# Reading the interface between a minibinder and a Nocardia CENP-V/GFA protein

The target is a CENP-V/GFA domain-containing protein from Nocardia: MNGGCLCGNIRFSASGEPDFPHLCSCAHCQRLSGAPVMSWVSFPEEGFVWTGPGGEPTWFETFPQICRGFCAKCGSSVASKGDETGLIGVTITALDDHAGLVPVKQSFAHNAVPWLAPLG

The starting design is a 93-residue minibinder: SRAAENRRRNERLAEEAKAALAGASPEERAEAVERLVRALSRKLGIREEEDRDYLRDLLIELYDAATGGGDPQAIRNALDALILFFKYVDKKN

Folding the sequences together gives this model.
Amino acid sequence: MNGGCLCGNIRFSASGEPDFPHLCSCAHCQRLSGAPVMSWVSFPEEGFVWTGPGGEPTWFETFPQICRGFCAKCGSSVASKGDETGLIGVTITALDDHAGLVPVKQSFAHNAVPWLAPLG
Amino acid sequence: SRAAENRRRNERLAEEAKAALAGASPEERAEAVERLVRALSRKLGIREEEDRDYLRDLLIELYDAATGGGDPQAIRNALDALILFFKYVDKKN
């Protein structure tokens, strides 16, 4: 599967199986996006490559061992990775074709804003 | 090594937390979570209120994943988040 940021500077290719399409309403996801919820899906780091002219996204450590990747040119949040997890997360809507990746759960639903009903 | 030993301990603590939470009813959840926050804070030396608040959020999420249909991927995601937090606490101490 292929995807990237809004401006095309950050692109990626993932050949592994997608894992755990979900929504997240934790405080970090809300603050980083300015949205009440972010969407995520993970791929094995094995077979995941950065293919765009900008190389890897800019990484910001929101918490030790957890980094969030964004495009420094357009600001798109595109990735997340945890140290030694063997997985890399991408925002579902960063994928060129995400029609089959329906979120199955909203993580941190207890942190969701009261004016938008959480999934399920 | 010390890092390898900490990783094994942190994985064990996360699994024990899951087991303790999985046995709690929705009415018991708040008490079960607070008991774990207290026990893990003591064991790992968590002193800051912000870190304890984050631990609480992670345990509530682990409870939700463990009791909400048993989706293995949701459980793994919650366990990984907790283990990463323990690694953070290890480095801070």

The binder meets the target mainly through two helices. Helix 3 lies against target Lys105, Ser107, Phe108 and His110, and also reaches His28 and Phe63. Helix 4 runs from target Asp19 and Phe20 to the target segments Phe63 to Ile66 and Gly82 to Glu84.

All structures and binding outcomes here are computed predictions, not measurements. Each round mutates the running best, initially the starting design, and mutations carry forward only when they improve on it.

## Round 1: I60N/Y88W

Under the I60N/Y88W variant, interaction with the target is predicted to be strongly disfavored. Binder Ile60 originally rests on target His110, and binder Tyr88 on target Phe63 and Pro64. The variant cannot be placed reliably. A more polar residue at 60 or a bulkier ring at 88 could be responsible.

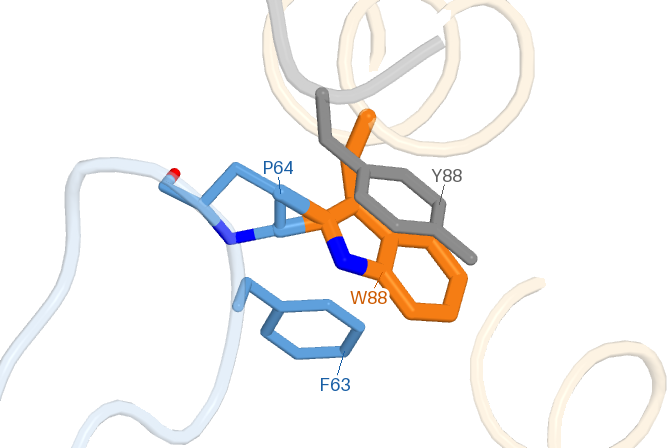
Y88W beside target Phe63 and Pro64, with the old side chain in gray, the new one in orange and target residues in blue. The close-ups each come from a single predicted structure, whose polar contacts are dashed; only those that persist from model to model count as bonds in the text.

## Round 2: K87S

For K87S, predicted binding to the target is much lower. Binder Lys87 lies against target Gln65 and forms a salt bridge with target Glu84. Serine is short and uncharged, so it probably supplies neither interaction, although the modeled complex is too uncertain to show this.

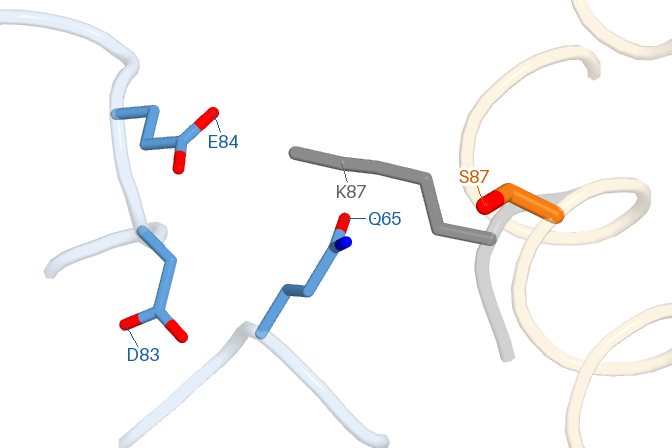
K87S with target Gln65, Asp83 and Glu84.

## Round 3: K87H

Applied to the running best, K87H is expected to disfavor binding. Histidine only grazes target Gln65, and the salt bridge to target Glu84 disappears. Together with the serine result, this suggests that the position benefits from lysine's reach and positive charge.

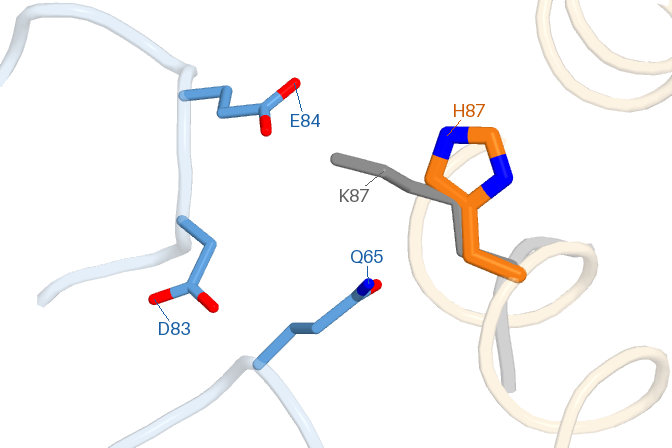
K87H with target Gln65, Asp83 and Glu84.

## Round 4: R7N

R7N, compared with the running best, is predicted to reduce affinity sharply. Binder Arg7, in helix 1, makes only glancing contact with target Glu84, yet the variant has no dependable binding geometry. That contact does not explain so large a loss, though longer-range charge attraction might contribute.

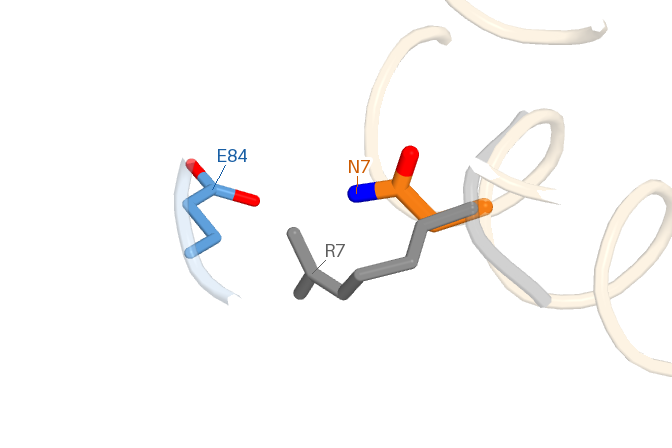
R7N near target Glu84, with the variant laid onto the earlier design's pose.

## Round 5: Y54I

Modeled binding of the target deteriorates greatly after Y54I. Binder Tyr54 sits against two target rings, His28 and Phe63, and no convincing complex emerges with isoleucine. This shorter side chain branches close to the backbone and may be the wrong shape to reach them.

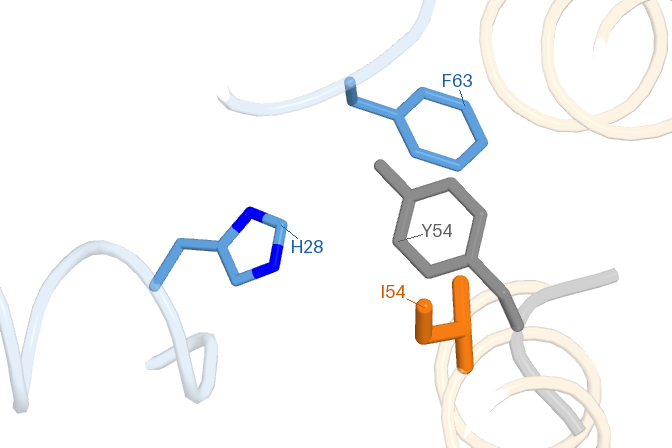
Y54I beside target His28 and Phe63.

## Round 6: L84V/K87A

Under L84V/K87A, interaction with the target is expected to be heavily disfavored. Binder Leu84 nestles among target Gln65, Ile66, Gly82 and Asp83, a space valine may underfill, but the variant's placement is uncertain. Alanine also removes the charge of binder Lys87, whose replacement is costly on its own, so valine's share is unknown.

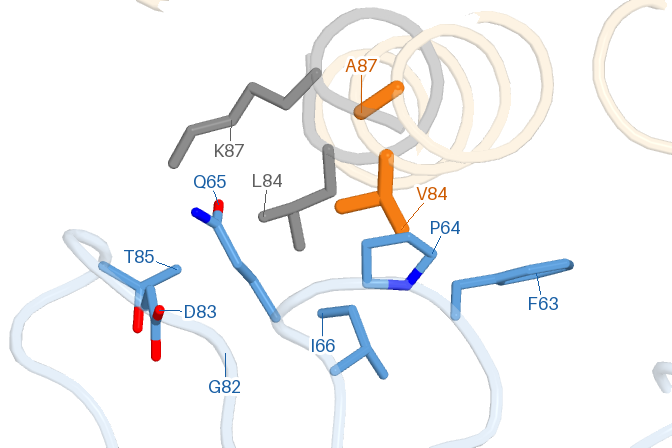
L84V/K87A with target residues including Gln65, Ile66, Gly82 and Asp83.

## Round 7: D71N

For D71N, computed binding to the target is higher, and this variant becomes the running best. Binder Asp71, in a loop, brushes target Phe20 and Val104, while asparagine brushes only Val104. Binder Gln73 also loses its hydrogen bonds to target Asp19 and the Phe20 backbone. These contacts do not explain the gain, which may instead reflect the removal of a negative charge.

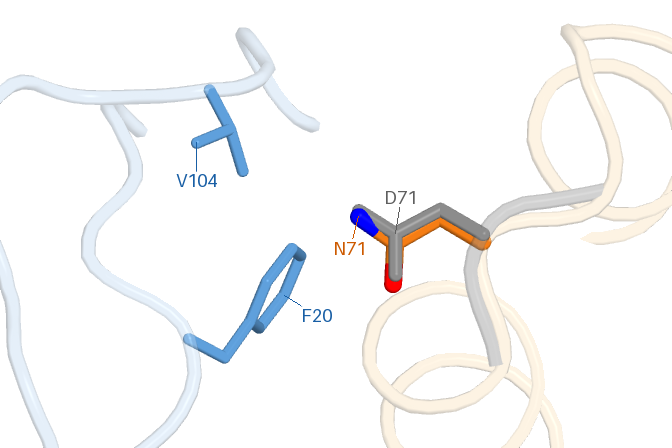
D71N near target Phe20 and Val104.

## Round 8: Y54E/N77S

Applied to the running best, which now carries D71N, Y54E/N77S is predicted to disfavor binding. Binder Glu54 keeps tyrosine's contact with target Phe63 but loses target His28. Binder Ser77 meets target Phe20, as asparagine does. Losing the tyrosine ring is a plausible cause, although neither mutation is tested alone.

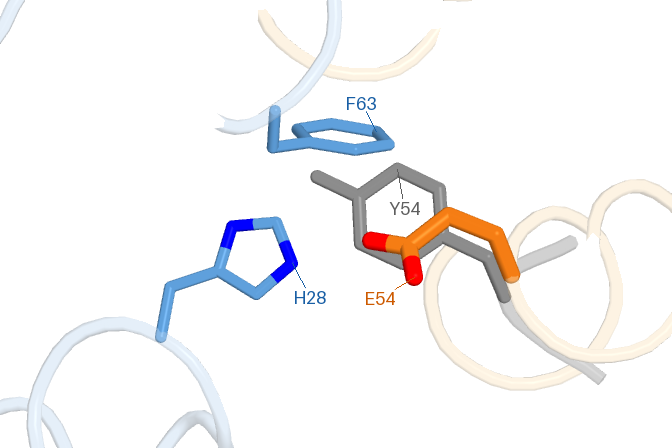
Y54E beside target His28 and Phe63.

## Round 9: E61V

E61V, compared with the running best, is predicted to reduce affinity severely. Binder Glu61 forms a salt bridge with target Lys105 and hydrogen-bonds to target Ser107 and the Phe108 backbone, while lying against both of those residues. Valine's side chain cannot make these polar interactions, which probably explains why no trustworthy bound arrangement is found.

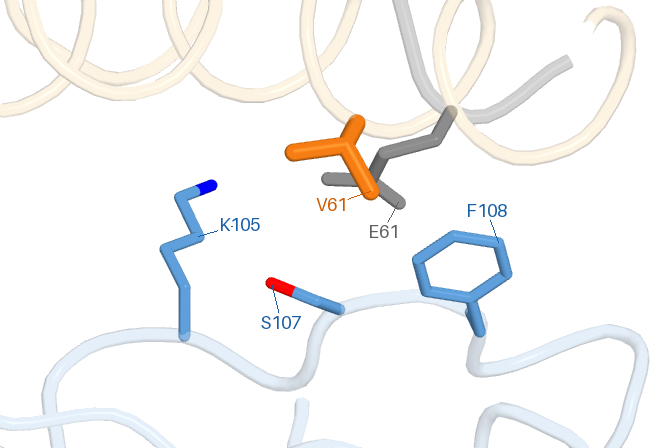
E61V with target Lys105, Ser107 and Phe108.

## Round 10: D80E

Predicted binding of the target remains comparable after D80E, and the mutation is not kept. Both acidic side chains only skim target Thr85. Lengthening the residue while keeping its charge apparently adds nothing useful.

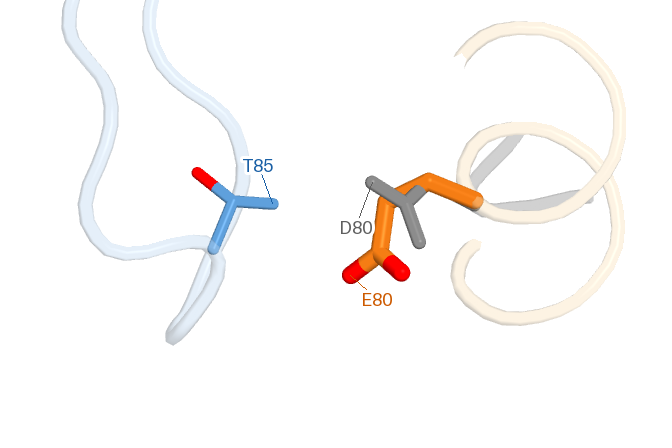
D80E near target Thr85.

## Round 11: Y54W/Q73W

Under the Y54W/Q73W variant, the modeled interaction is disfavored. Binder Trp54 still meets target His28 and Phe63. Binder Trp73 covers target Asp19, Phe20 and Pro21, where glutamine rests only on Phe20. The contacts leave the loss unexplained, and show that touching more of the target need not improve a design.

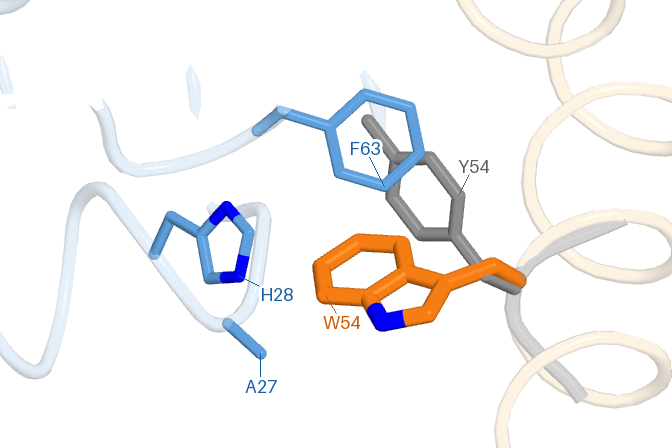
Y54W with target Ala27, His28 and Phe63.

## Round 12: R76H

For R76H, expected binding to the target is far lower. In the running best, binder Arg76 forms a salt bridge with target Asp19. Histidine is shorter and mostly neutral, so it probably cannot maintain that pairing, and the variant has no well-defined position on the target.

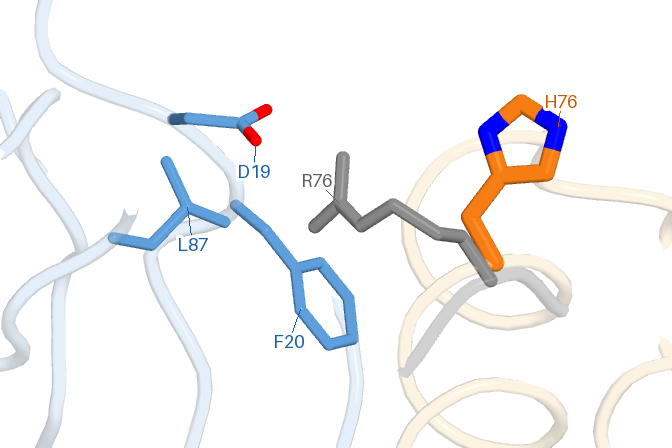
R76H with target Asp19, Phe20 and Leu87.

## Round 13: A74L/L84K

Applied to the running best, A74L/L84K is predicted to disfavor binding strongly. Binder Ala74 fits against target Phe20 and Lys105, and binder Leu84 against target Gln65, Ile66 and Asp83. Leucine may crowd the first site, or lysine may bury a charge in the second. No reliable complex is available to distinguish these possibilities.

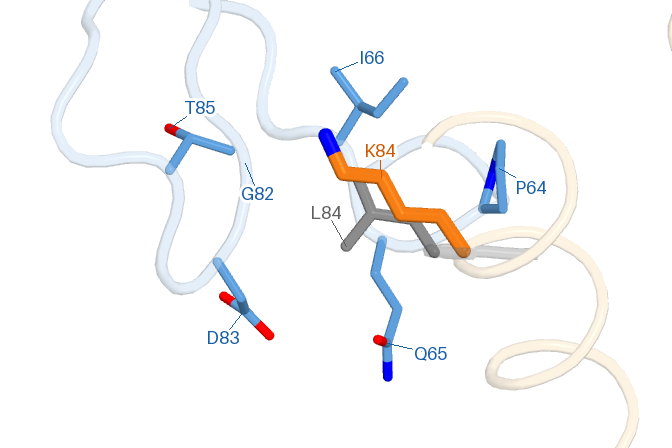
L84K with target residues including Gln65, Ile66 and Asp83.

## Round 14: D57T/K91L

D57T/K91L, compared with the running best, is predicted to reduce affinity greatly. Binder Asp57 lies against target Phe108 and His110 and hydrogen-bonds to target His110 and Asn111, whereas binder Lys91 scarcely reaches target Gln65. This makes D57T the likelier cause, but the mutations come together and their new contacts cannot be determined.

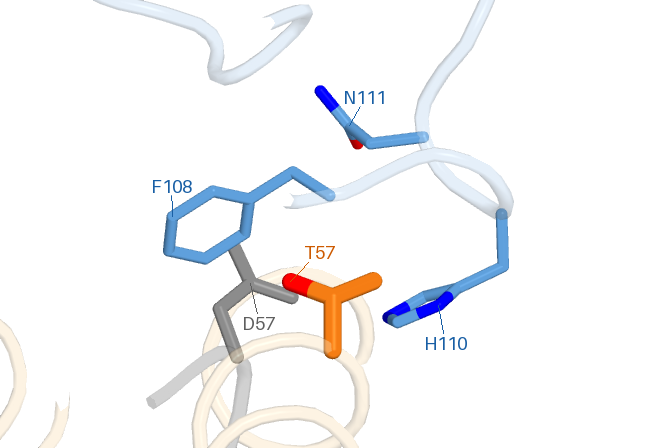
D57T with target Phe108, His110 and Asn111.

## Round 15: D57L/E61F

Computed binding of the target deteriorates sharply after D57L/E61F, leaving no credible docked structure. Hydrophobic groups replace both binder carboxylates, which make polar contacts along the target stretch from Lys105 to Asn111. Although both positions touch target Phe108, this surface appears to need hydrogen-bond acceptors as well as packing, consistent with E61V.

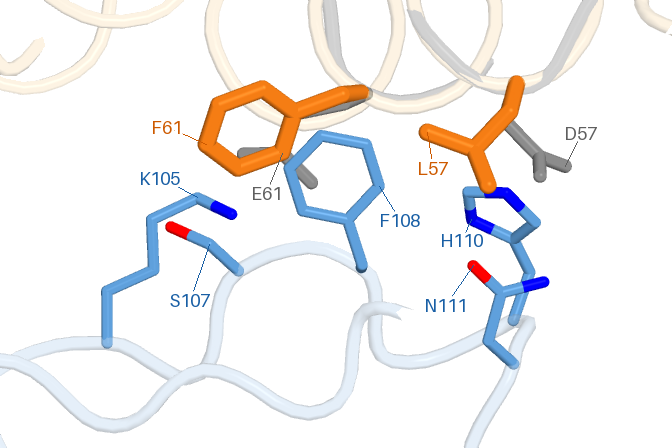
D57L/E61F laid onto the earlier design's pose, with target Lys105, Ser107, Phe108, His110 and Asn111.

## Round 16: D64Q/D80H

Under D64Q/D80H, interaction with the target is expected to be disfavored. Binder position 64 trades a salt bridge with target Lys105 for faint contact with target Ala109 and His110, while binder His80 settles against target Thr85. Binder Asp57 also loses its packing with target Phe108, and binder Glu61 its hydrogen bond to target Ser107. The losses along helix 3 may outweigh the added packing.

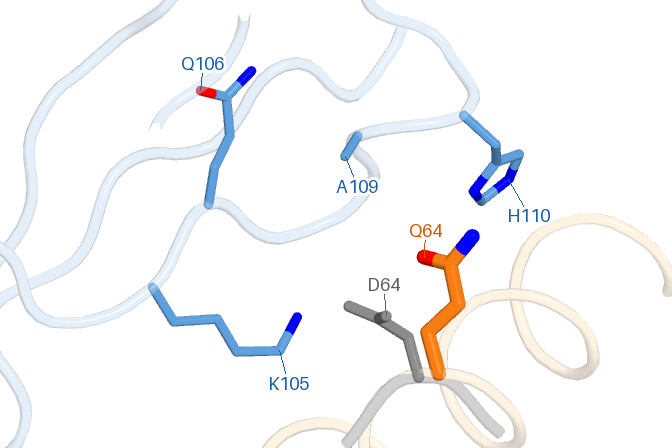
D64Q with target Lys105, Gln106, Ala109 and His110.

## Round 17: L58I

For L58I, predicted binding holds about steady, and the running best keeps leucine. Binder Leu58 rests against target Phe108, which isoleucine only brushes. This contact seems to tolerate some loosening, at least with a similar hydrophobic residue.

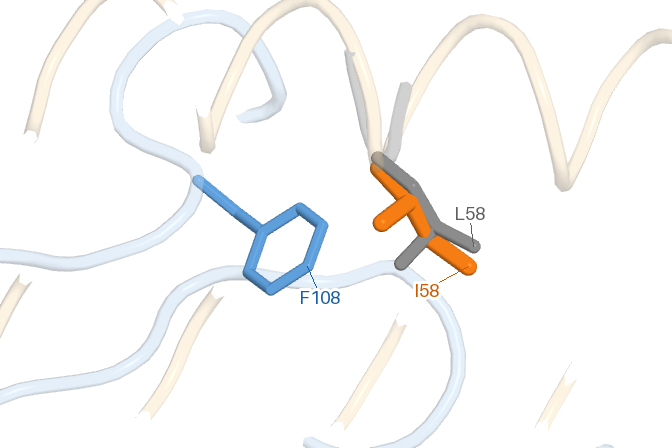
L58I beside target Phe108.

## Round 18: I60L/Q73L

Applied to the running best, I60L/Q73L disfavors modeled binding. Binder position 60 still contacts target His110, and binder position 73 still contacts target Phe20. The unchanged partners offer no explanation, and the loss cannot be assigned to either mutation.

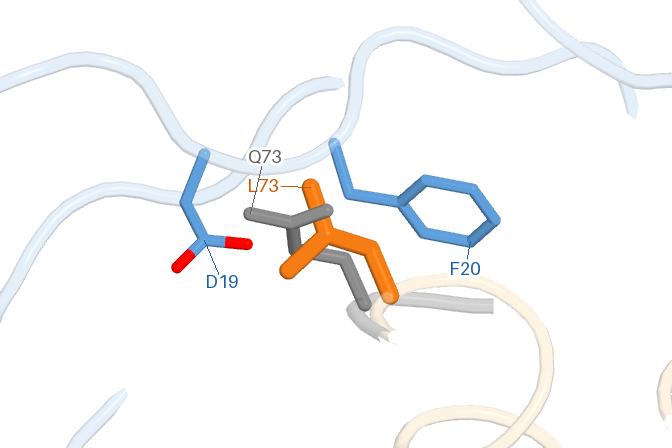
Q73L beside target Asp19 and Phe20.

## Round 19: N77Y/D80M

N77Y/D80M, compared with the running best, is predicted to enhance affinity, and both mutations are kept. Binder Asn77 rests only on target Phe20. Tyrosine extends that packing to target Asp19, Ser42 and Leu87, and hydrogen-bonds to Asp19 and Ser42. Binder Met80 lies against target Thr85 and Leu87, where aspartate only skims Thr85.

Elsewhere, binder Gln73 regains its hydrogen bond to target Asp19, binder Leu84 reaches target Thr85, and binder Lys87 hydrogen-bonds to the backbone of target Asp83. Binder Glu61 loses its hydrogen bond to target Ser107. The pair plausibly helps by covering hydrophobic target Leu87 while satisfying nearby polar groups, though neither mutation can take sole credit.

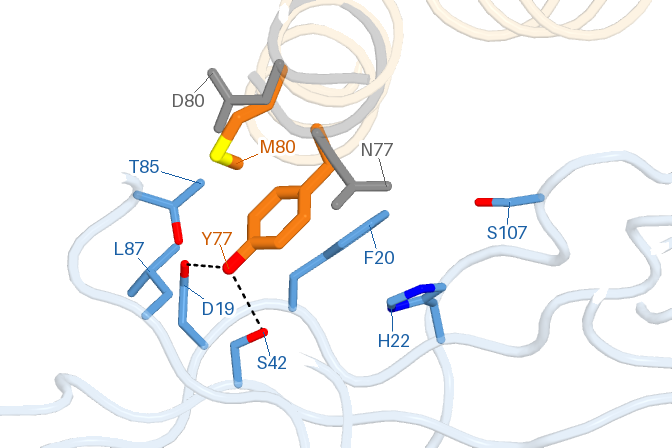
N77Y/D80M with target residues including Asp19, Phe20, Ser42, Thr85 and Leu87.

## What this target wants from a binder

The best design overall carries D71N/N77Y/D80M and is predicted to bind far better than the start: SRAAENRRRNERLAEEAKAALAGASPEERAEAVERLVRALSRKLGIREEEDRDYLRDLLIELYDAATGGGNPQAIRYALMALILFFKYVDKKN

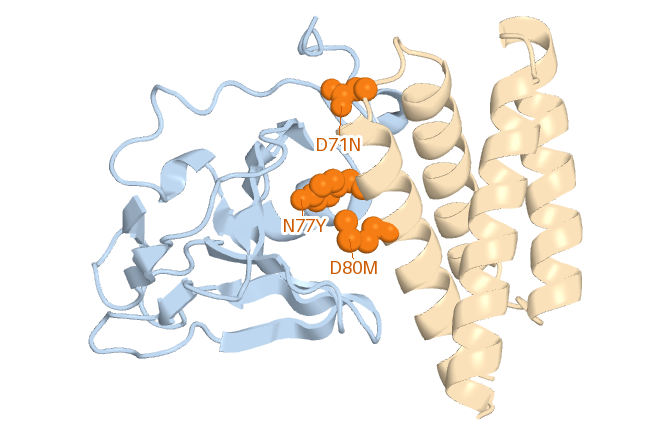
The whole final complex, with the target in pale blue, the binder in pale orange and side chains that differ from the start as orange spheres.

On binder helix 3, the predictions favor Tyr54 against target His28 and Phe63, and an acidic Glu61 facing target Lys105 and the Phe108 backbone. Paired mutations give less direct support to acidic Asp57 and hydrophobic Ile60 on the binder, both beside target His110. The same holds for binder Asp64, although its salt bridge is not among the final contacts. Binder position 58 accepts leucine or isoleucine.

On binder helix 4, they favor long, positive side chains opposite target acids: Arg76 for target Asp19, and Lys87 for target Asp83 and Glu84. Between these, the binder pair Tyr77 and Met80 offers a hydrogen-bonding ring and a flexible hydrophobic chain around target Leu87. Small Ala74, hydrophobic Leu84 and aromatic Tyr88 are also worth keeping in the binder, though each is changed only alongside another residue. Outside these helices, the binder fares better with Arg7 and a neutral Asn71.

The predictions argue against shortening or neutralizing the binder's salt-bridging residues, replacing its helix 3 carboxylates with hydrophobic groups, and adding bulk merely to touch more surface. They favor extra packing that leaves the charge pairs at binder positions 61, 76 and 87 intact.